Biochemist: The target is an Agenet domain-containing protein from fabids.

Target sequence: MRFLKNQKVEVCSKEEGFAGSFYEATILNPLYINGNEVFYKVEYKNLLEENETEPLVENVPQNEIRPLPPPLSNESGFSVNELVDVFANDGWWFGRITGKRGSYFSVYFPTTCDHIEYHVSLLRPHQDWVEQKWISYK

Starting nanobody, numbered sequentially: QVQLQESGGGLVQPGGSLRLSCAASGSIRSINAMGWYRQAPGKQREPVAISYFLGIPRYAEPVKGRFTISRDNAQNKVYLQMNSLKPEDTAVYYCWLRKNGGPFESWGQGTQVTVSS

Co-folded model of the target and the binder:
């Protein structure tokens, strides 16, 4: 699958420490490499260059990119055991709701076995991009 | 820029313990990983233990079961508990961090750990 210039995407890095994370970015241009690898130059929405003033730009392999997930209605809020992404550390991190206290939700992260509370405004329903199709669990 | 300040190195007998501390200050947003590398005389710097923002810590094989890394995200600190120290652990230990995305990393000045009778 090809991504278009200016398309909003998420980077799902395979680099150690990023499992289950999704970082929003915009496609600047493709970079075709002789052989089997295709890269895209992307500009991150929430990450900065070392100077701390310009958006980070980097080349990312095609298999570490997915489209921006479609918005889902969330009028009823979130339930215990629901799969969510939490906005933390400038990106989205996959987790599961384990409890609720007012407008705050306890979220379990499989990679750390931690339960951390987050305000509902930092949550979105989790979606998977599989074989060029969105899978929703809501 | 990020500044890293280490403490806790020193001289210890074989079988002893030390606890290293490192504090990060400055431009401390978007930190994905913090940890420790070491360099013995005449050798290349090598990773010892790495703590990720979310994820299971990674340890170099020679230190597994003896060293434990921990991280205080609220204070941007990382610690290395070193137990059952051996002469082979003698090195300068460097605090290290890496930010989300890009090749941006920062290094401390190093603290000497010497394990000797």
């Amino acid at each position: 699958m090809r991504f278009l210039k200016n398309q909003k995407v998420e980077v799902c890095s395979k680099e150690e420490g990023f499992a289950g994370s999704f970082y929003e970015a915009t496609i600047l241009n493709p970079l075709y490499i002789n052989g089997n690898e295709v890269f895209y130059k992307v500009e991150y929405k929430n990450l900065l260059e070392e100077n701390e003033t310009e958006p980070l730009v980097e080349n990312v392999p095609q298999n570490e990119i997915r489209p921006l997930p479609p918005p889902l209605s969330n009028e009823s809020g979130f339930s215990v055991n629901e799969l969510v992404d939490v906005f933390a550390n400038d990106g989205w991190w996959f987790g599961r709701i384990t409890g609720k206290r007012g407008s705050y939700f306890s979220v379990y992260f499989p990679t750390t076995c931690d339960h951390i509370e987050y305000h509902v405004s930092l949550l979105r329903p989790h979606q998977d991009w599989v074989e060029q199709k969105w899978i929703s669990y809501k | 820029q990020v500044q890293l300040q280490e403490s806790g190195g020193g001289l210890v007998q074989p079988g002893g313990s030390l606890r290293l501390s490192c504090a990060a200050s400055g431009s401390i947003r978007s930190i994905n990983a913090m940890g420790w590398y070491r360099q013995a005389p005449g050798k290349q710097r090598e990773p010892v233990a790495i703590s990720y923002f979310l994820g299971i810590p990674r340890y170099a094989e020679p230190v597994k079961g003896r060293f434990t890394i921990s991280r205080d995200n609220a204070q941007n600190k990382v610690y290395l508990q070193m137990n059952s120290l051996k002469p082979e652990d003698t090195a300068v230990y460097y605090c290290w961090l890496r930010k989300n995305g890009g090749p941006f990393e920062s290094w401390g000045q190093g603290t000497q750990v010497t394990v000797s009778s």

Structural biologist: All structures and binding outcomes here are predictions from computer models of the interface, not measurements.

Biochemist: What does F53I do in the nanobody's CDR2?

Structural biologist: Predicted binding is much weaker. Phe53 rests against the target's Ala88, Asn89 and Trp93, whereas the isoleucine variant has no reliable pose. A smaller, branched side chain probably cannot cover that surface as a flat ring does.

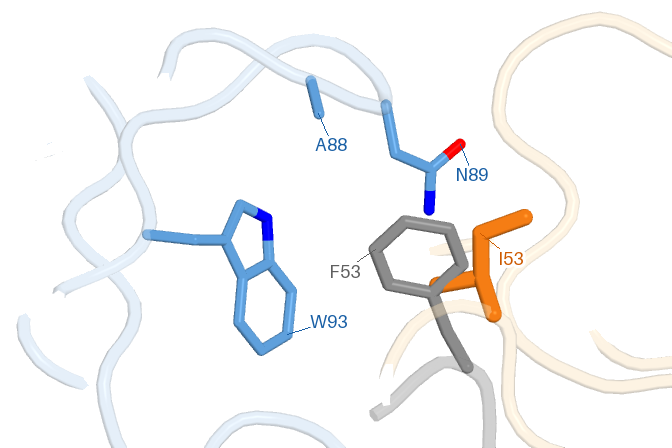
F53I beside target Ala88, Asn89 and Trp93, with the old side chain gray, the new one orange and target residues blue. In every panel, a dashed line is a polar contact in that particular model; the discussion ignores those that don't recur across predictions.

Biochemist: What about L54M/G55A, next along that loop?

Structural biologist: The pair is predicted to improve binding and becomes the template. Met54 keeps leucine's packing against target Trp93, Phe109 and Thr112, and adds a backbone hydrogen bond to Thr111. Ala55, like glycine, only grazes the target, while binder Ile56 now leans on target Thr112. Flexible methionine may let the loop settle closer, but neither swap can be credited alone.

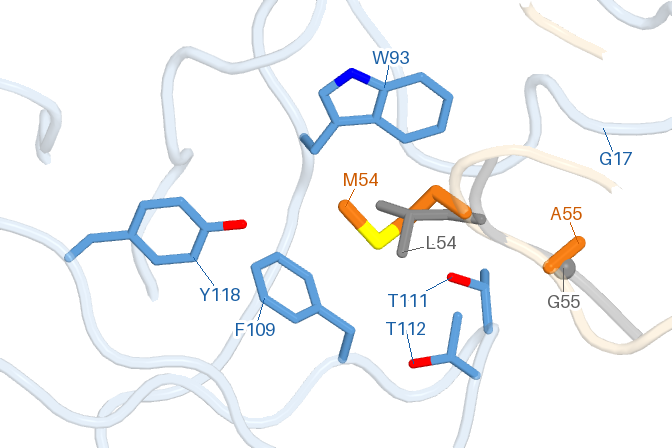
L54M/G55A near target Trp93, Phe109, Thr111 and Thr112.

Biochemist: And F53L/K99Q, spanning CDR2 and CDR3?

Structural biologist: This step greatly weakens predicted binding. No dependable pose emerges. It removes both the ring beside target Trp93 and the charge behind Lys99's salt bridge to target Glu52, so either loss could matter.

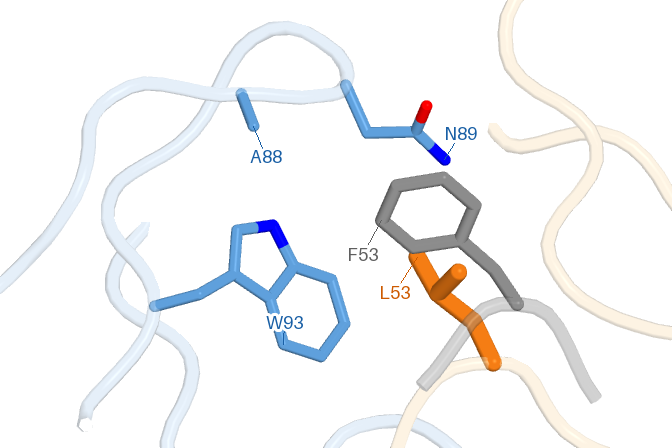
F53L with target Ala88, Asn89 and Trp93.

Biochemist: How does F104V fare in CDR3?

Structural biologist: Predicted binding is essentially unchanged, so the template stays. Phe104 lies against target Glu49, Glu50 and Leu56, while valine reaches only Glu50. The ring apparently contributes little in this acidic neighborhood.

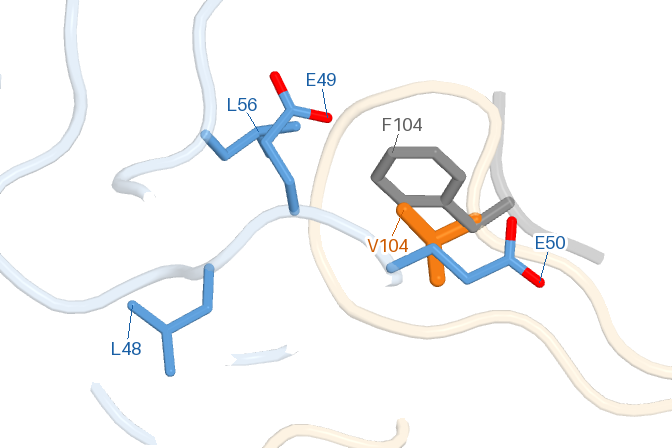
F104V near target Glu49, Glu50 and Leu56.

Biochemist: What happens with N100D, also in CDR3?

Structural biologist: It is predicted to impair binding severely. Asn100 nestles among target Phe18, Tyr23 and Leu47, hydrogen bonding to Tyr23 and the backbone of Asn89. The aspartate variant cannot be placed with confidence. Although similar in shape, aspartate lacks the amide's hydrogen bond donor and would probably put a charge in a sheltered spot.

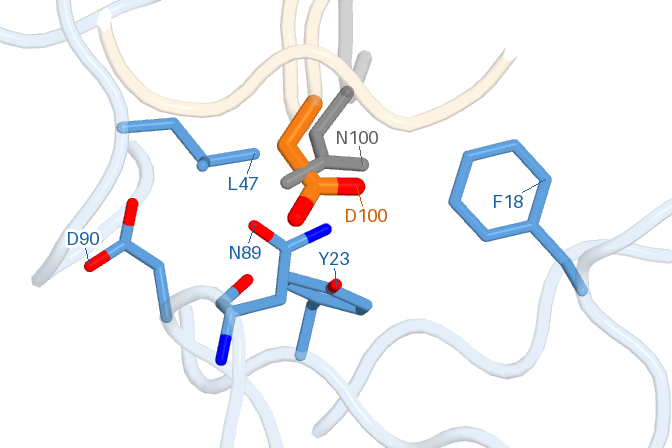
N100D laid onto the earlier design's pose, among target Phe18, Tyr23, Leu47 and Asn89.

Biochemist: Over in CDR1, what comes of S30N/I31E?

Structural biologist: Predicted binding is far weaker, and the pose becomes uncertain. In the template, Ser30 hydrogen bonds to target Asp90, and Ile31's backbone to target Asn89. Asparagine might fit poorly, or glutamate might be repelled by Asp90; this step cannot separate the two.

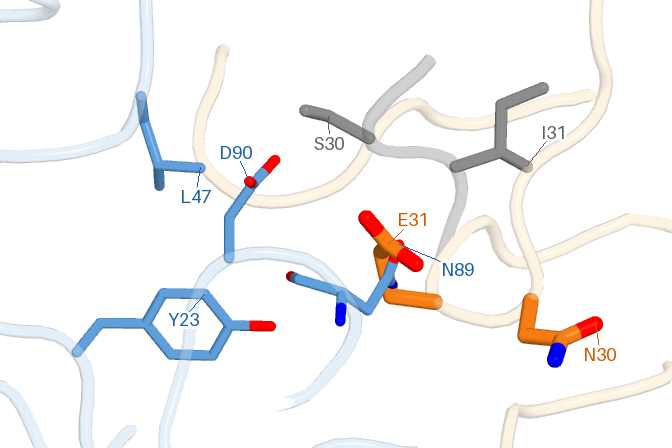
S30N/I31E laid onto the earlier design's pose, near target Asn89 and Asp90.

Biochemist: And S27D, in the same loop?

Structural biologist: The swap sharply impairs predicted binding. Ser27 sits against target Glu52, and with aspartate there is no convincing pose. Repulsion between the two carboxylates is a plausible cause.

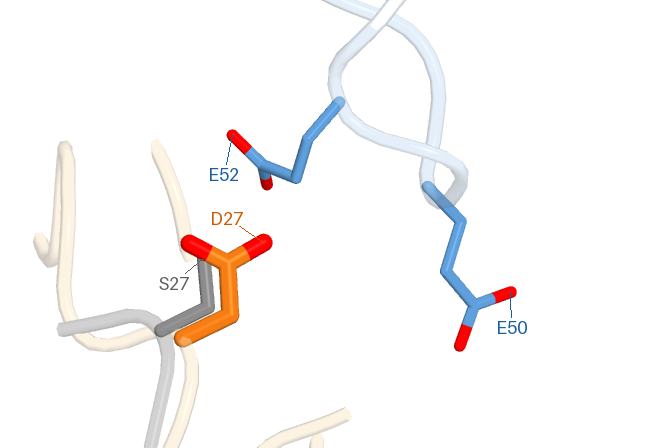
S27D laid onto the earlier design's pose, near target Glu50 and Glu52.

Biochemist: What does F104K do in CDR3?

Structural biologist: Predicted binding is stronger, and the template takes on Lys104. The contacts don't explain it: the ring's packing on target Glu49, Glu50 and Leu56 disappears, lysine finds no lasting partner, and binder Gly102 loses its backbone hydrogen bond to target Glu58. Since neutral valine makes no real difference, I suspect general attraction between the positive charge and this acidic patch.

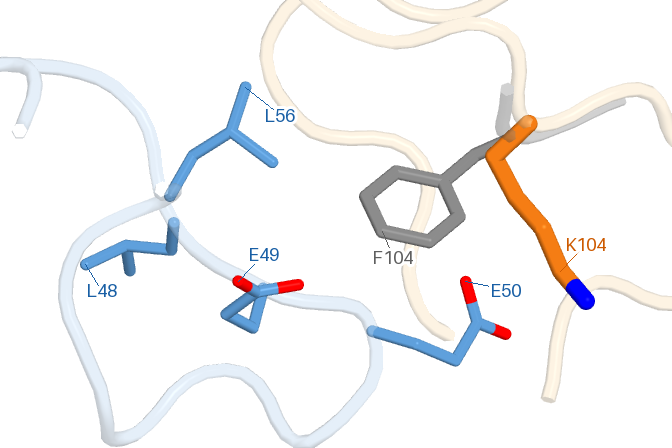
F104K near target Glu49, Glu50 and Leu56.

Biochemist: How about M54E/N100T, in CDR2 and CDR3?

Structural biologist: Together they make predicted binding much weaker. No trustworthy pose remains. Glutamate brings a charge to where Met54 meets target Trp93 and Phe109, and threonine may be too short for Asn100's hydrogen bonds to target Tyr23 and Asn89. Either could be responsible.

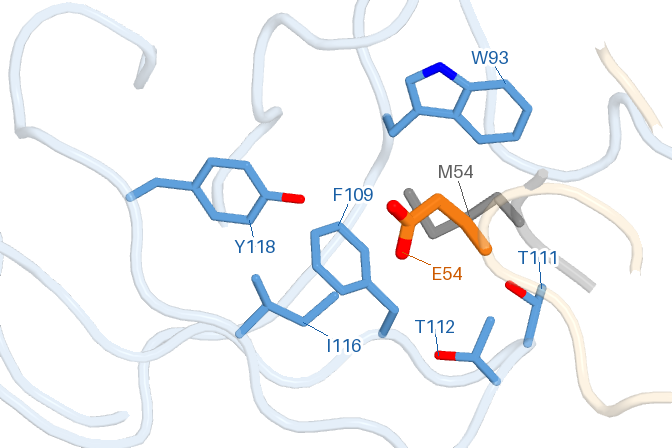
M54E with target Trp93, Phe109, Thr111 and Thr112.

Biochemist: What is the effect of G102R in CDR3?

Structural biologist: It is predicted to improve binding, so Arg102 joins the template. Glycine only brushes target Leu56. Arginine lies along the target's Glu49, Glu50 and Leu56, forms a salt bridge with Glu49 and hydrogen bonds to Val57's backbone, while its own backbone pairs with that of Leu48. A long, positive side chain seems well suited here, offering both packing and a partner for an acid.

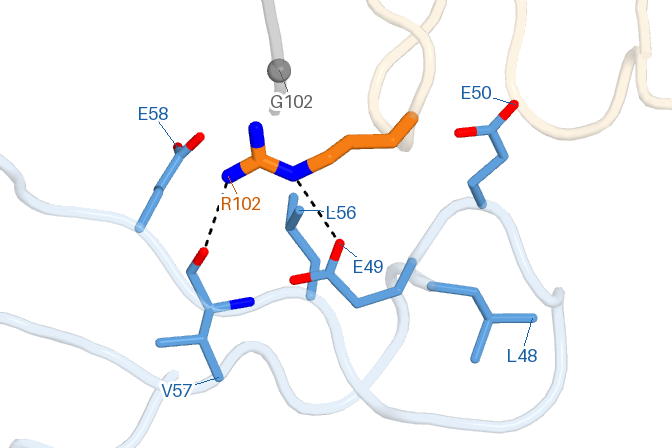
G102R with the old binder laid onto the new pose, beside target Leu48, Glu49, Glu50, Leu56 and Val57.

Biochemist: Back in CDR1, what about S27G/N32K?

Structural biologist: Predicted binding falls steeply, with no well-defined pose. Ser27 by now hydrogen bonds to target Glu52, and Asn32 rests on target Phe18. Glycine has no hydroxyl to offer, and lysine may fit badly beside that ring, though their effects cannot be told apart.

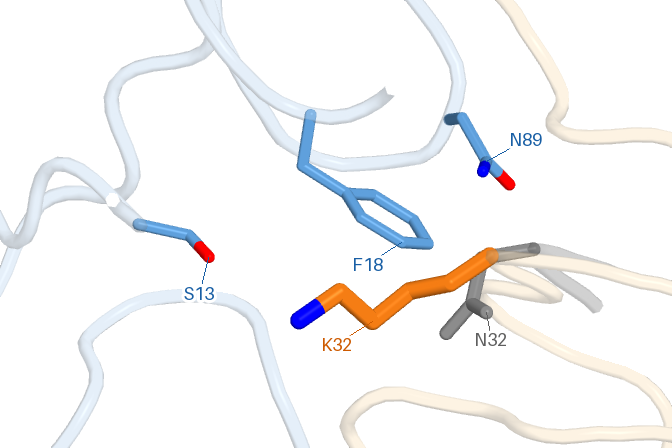
N32K near target Ser13, Phe18 and Asn89.

Biochemist: And I31L, in that loop too?

Structural biologist: Predicted binding is much weaker, and the model cannot settle on a pose. Ile31 hydrogen bonds to target Asn89 through its backbone, which leucine could also do, so the contacts leave this unexplained. Perhaps isoleucine's branching helps shape the loop.

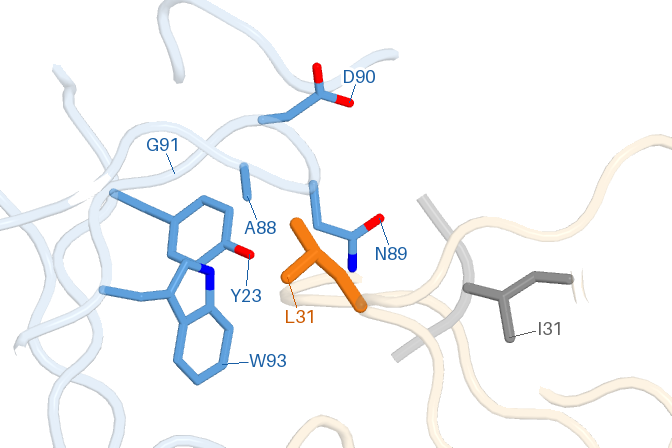
I31L laid onto the earlier design's pose, near target Ala88, Asn89 and Asp90.

Biochemist: What comes of N32Y/F53Y, across CDR1 and CDR2?

Structural biologist: The pair is predicted to impair binding greatly. Yet a pose persists. Tyr53 touches target Ala88, Asn89 and Trp93, as phenylalanine does. Tyr32 keeps the contact with target Phe18, adds Gly17 and hydrogen bonds to Glu16's backbone. Binder Arg98 loses its own bond to that backbone, while binder Arg29 gains packing on target Leu48. Displacing Arg98 or burying a hydroxyl might be costly, but the contacts give no clear answer.

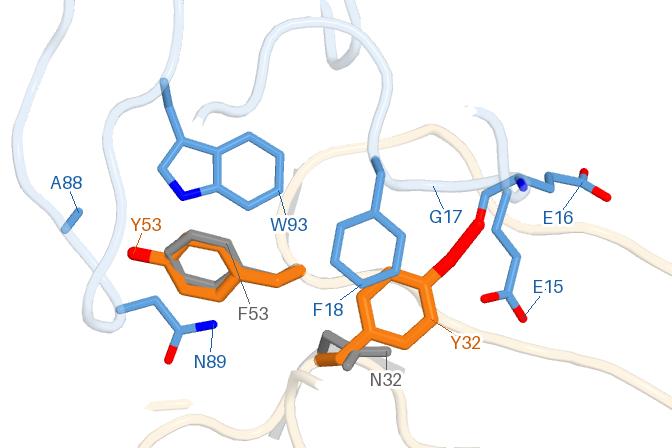
N32Y/F53Y with target Glu16, Gly17, Phe18, Ala88, Asn89 and Trp93.

Biochemist: How does F53M fare in CDR2?

Structural biologist: It leaves predicted binding far weaker. Phe53's fit against target Ala88, Asn89 and Trp93 gives way to an unreliable pose. Methionine is hydrophobic and flexible, so together with isoleucine it suggests that the ring's shape matters beyond its oiliness.

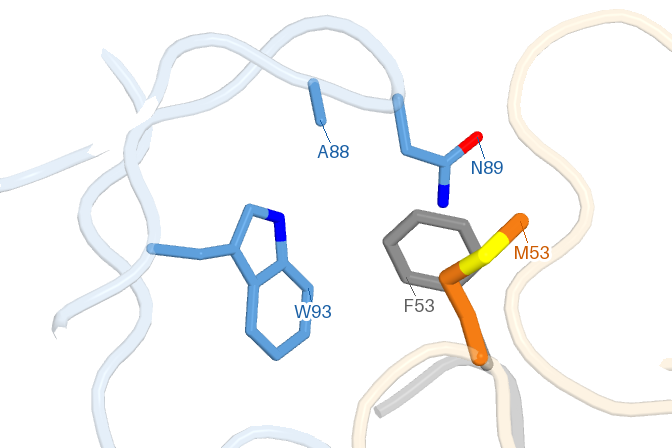
F53M beside target Ala88, Asn89 and Trp93.

Biochemist: And R29K/F53G, in CDR1 and CDR2?

Structural biologist: Predicted binding again weakens drastically, without a credible pose. Arg29 makes a salt bridge with target Asp90 and a hydrogen bond to the backbone of target Asn46; lysine keeps the charge but may not span both. Glycine removes the ring beside target Trp93 altogether. That alone might suffice, so Arg29's importance stays open.

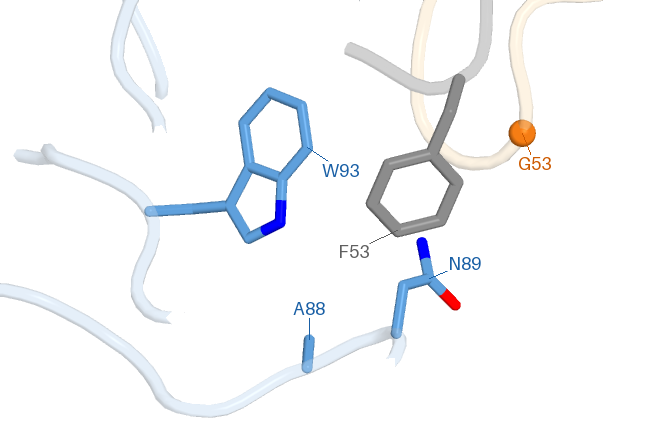
F53G beside target Ala88, Asn89 and Trp93.

Biochemist: Which design is best overall?

Structural biologist: The template carrying L54M/G55A/G102R/F104K. Its predicted binding is much stronger than the starting nanobody's, and its interface is modelled with confidence. In this complex, Lys104 does form a salt bridge, with target Glu58.

Final sequence: QVQLQESGGGLVQPGGSLRLSCAASGSIRSINAMGWYRQAPGKQREPVAISYFMAIPRYAEPVKGRFTISRDNAQNKVYLQMNSLKPEDTAVYYCWLRKNGRPKESWGQGTQVTVSS

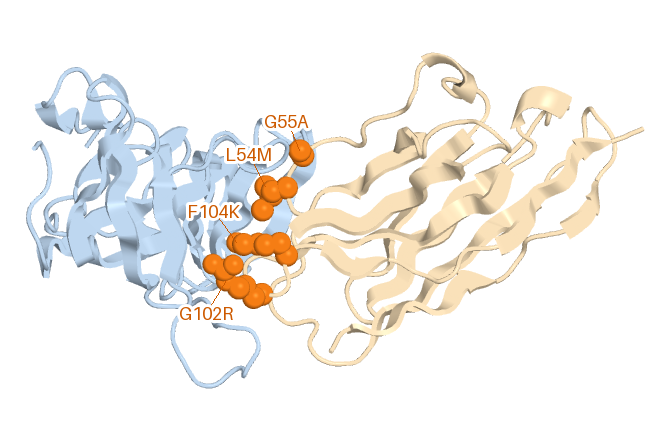
The whole final complex, with the target pale blue, the binder pale orange and side chains that differ from the start as orange spheres.

Biochemist: So what does this target want from a binder?

Structural biologist: The predictions favor hydrophobic packing in CDR2 and positive charge in CDR3. Around target Trp93, they favor phenylalanine at binder position 53, with Met54 and Ala55 as a pair. Position 100 suits asparagine, a neutral amide that can hydrogen bond to target Tyr23 and Asn89. Near target Glu49, Glu50 and Glu58, Arg102 and Lys104 each improve predicted binding.

The modelled interface also keeps binder Arg29, Arg58 and Arg98 paired with target Asp90, Glu16 and Glu15 respectively, though none is tested alone. In CDR1, the predictions favor retaining Ser27 and Ile31 and, less certainly, the small polar Ser30 and Asn32.

They argue against acids at binder positions 27 and 100, against trading Phe53's ring for an aliphatic chain, and against assuming that a swap as mild as I31L is harmless.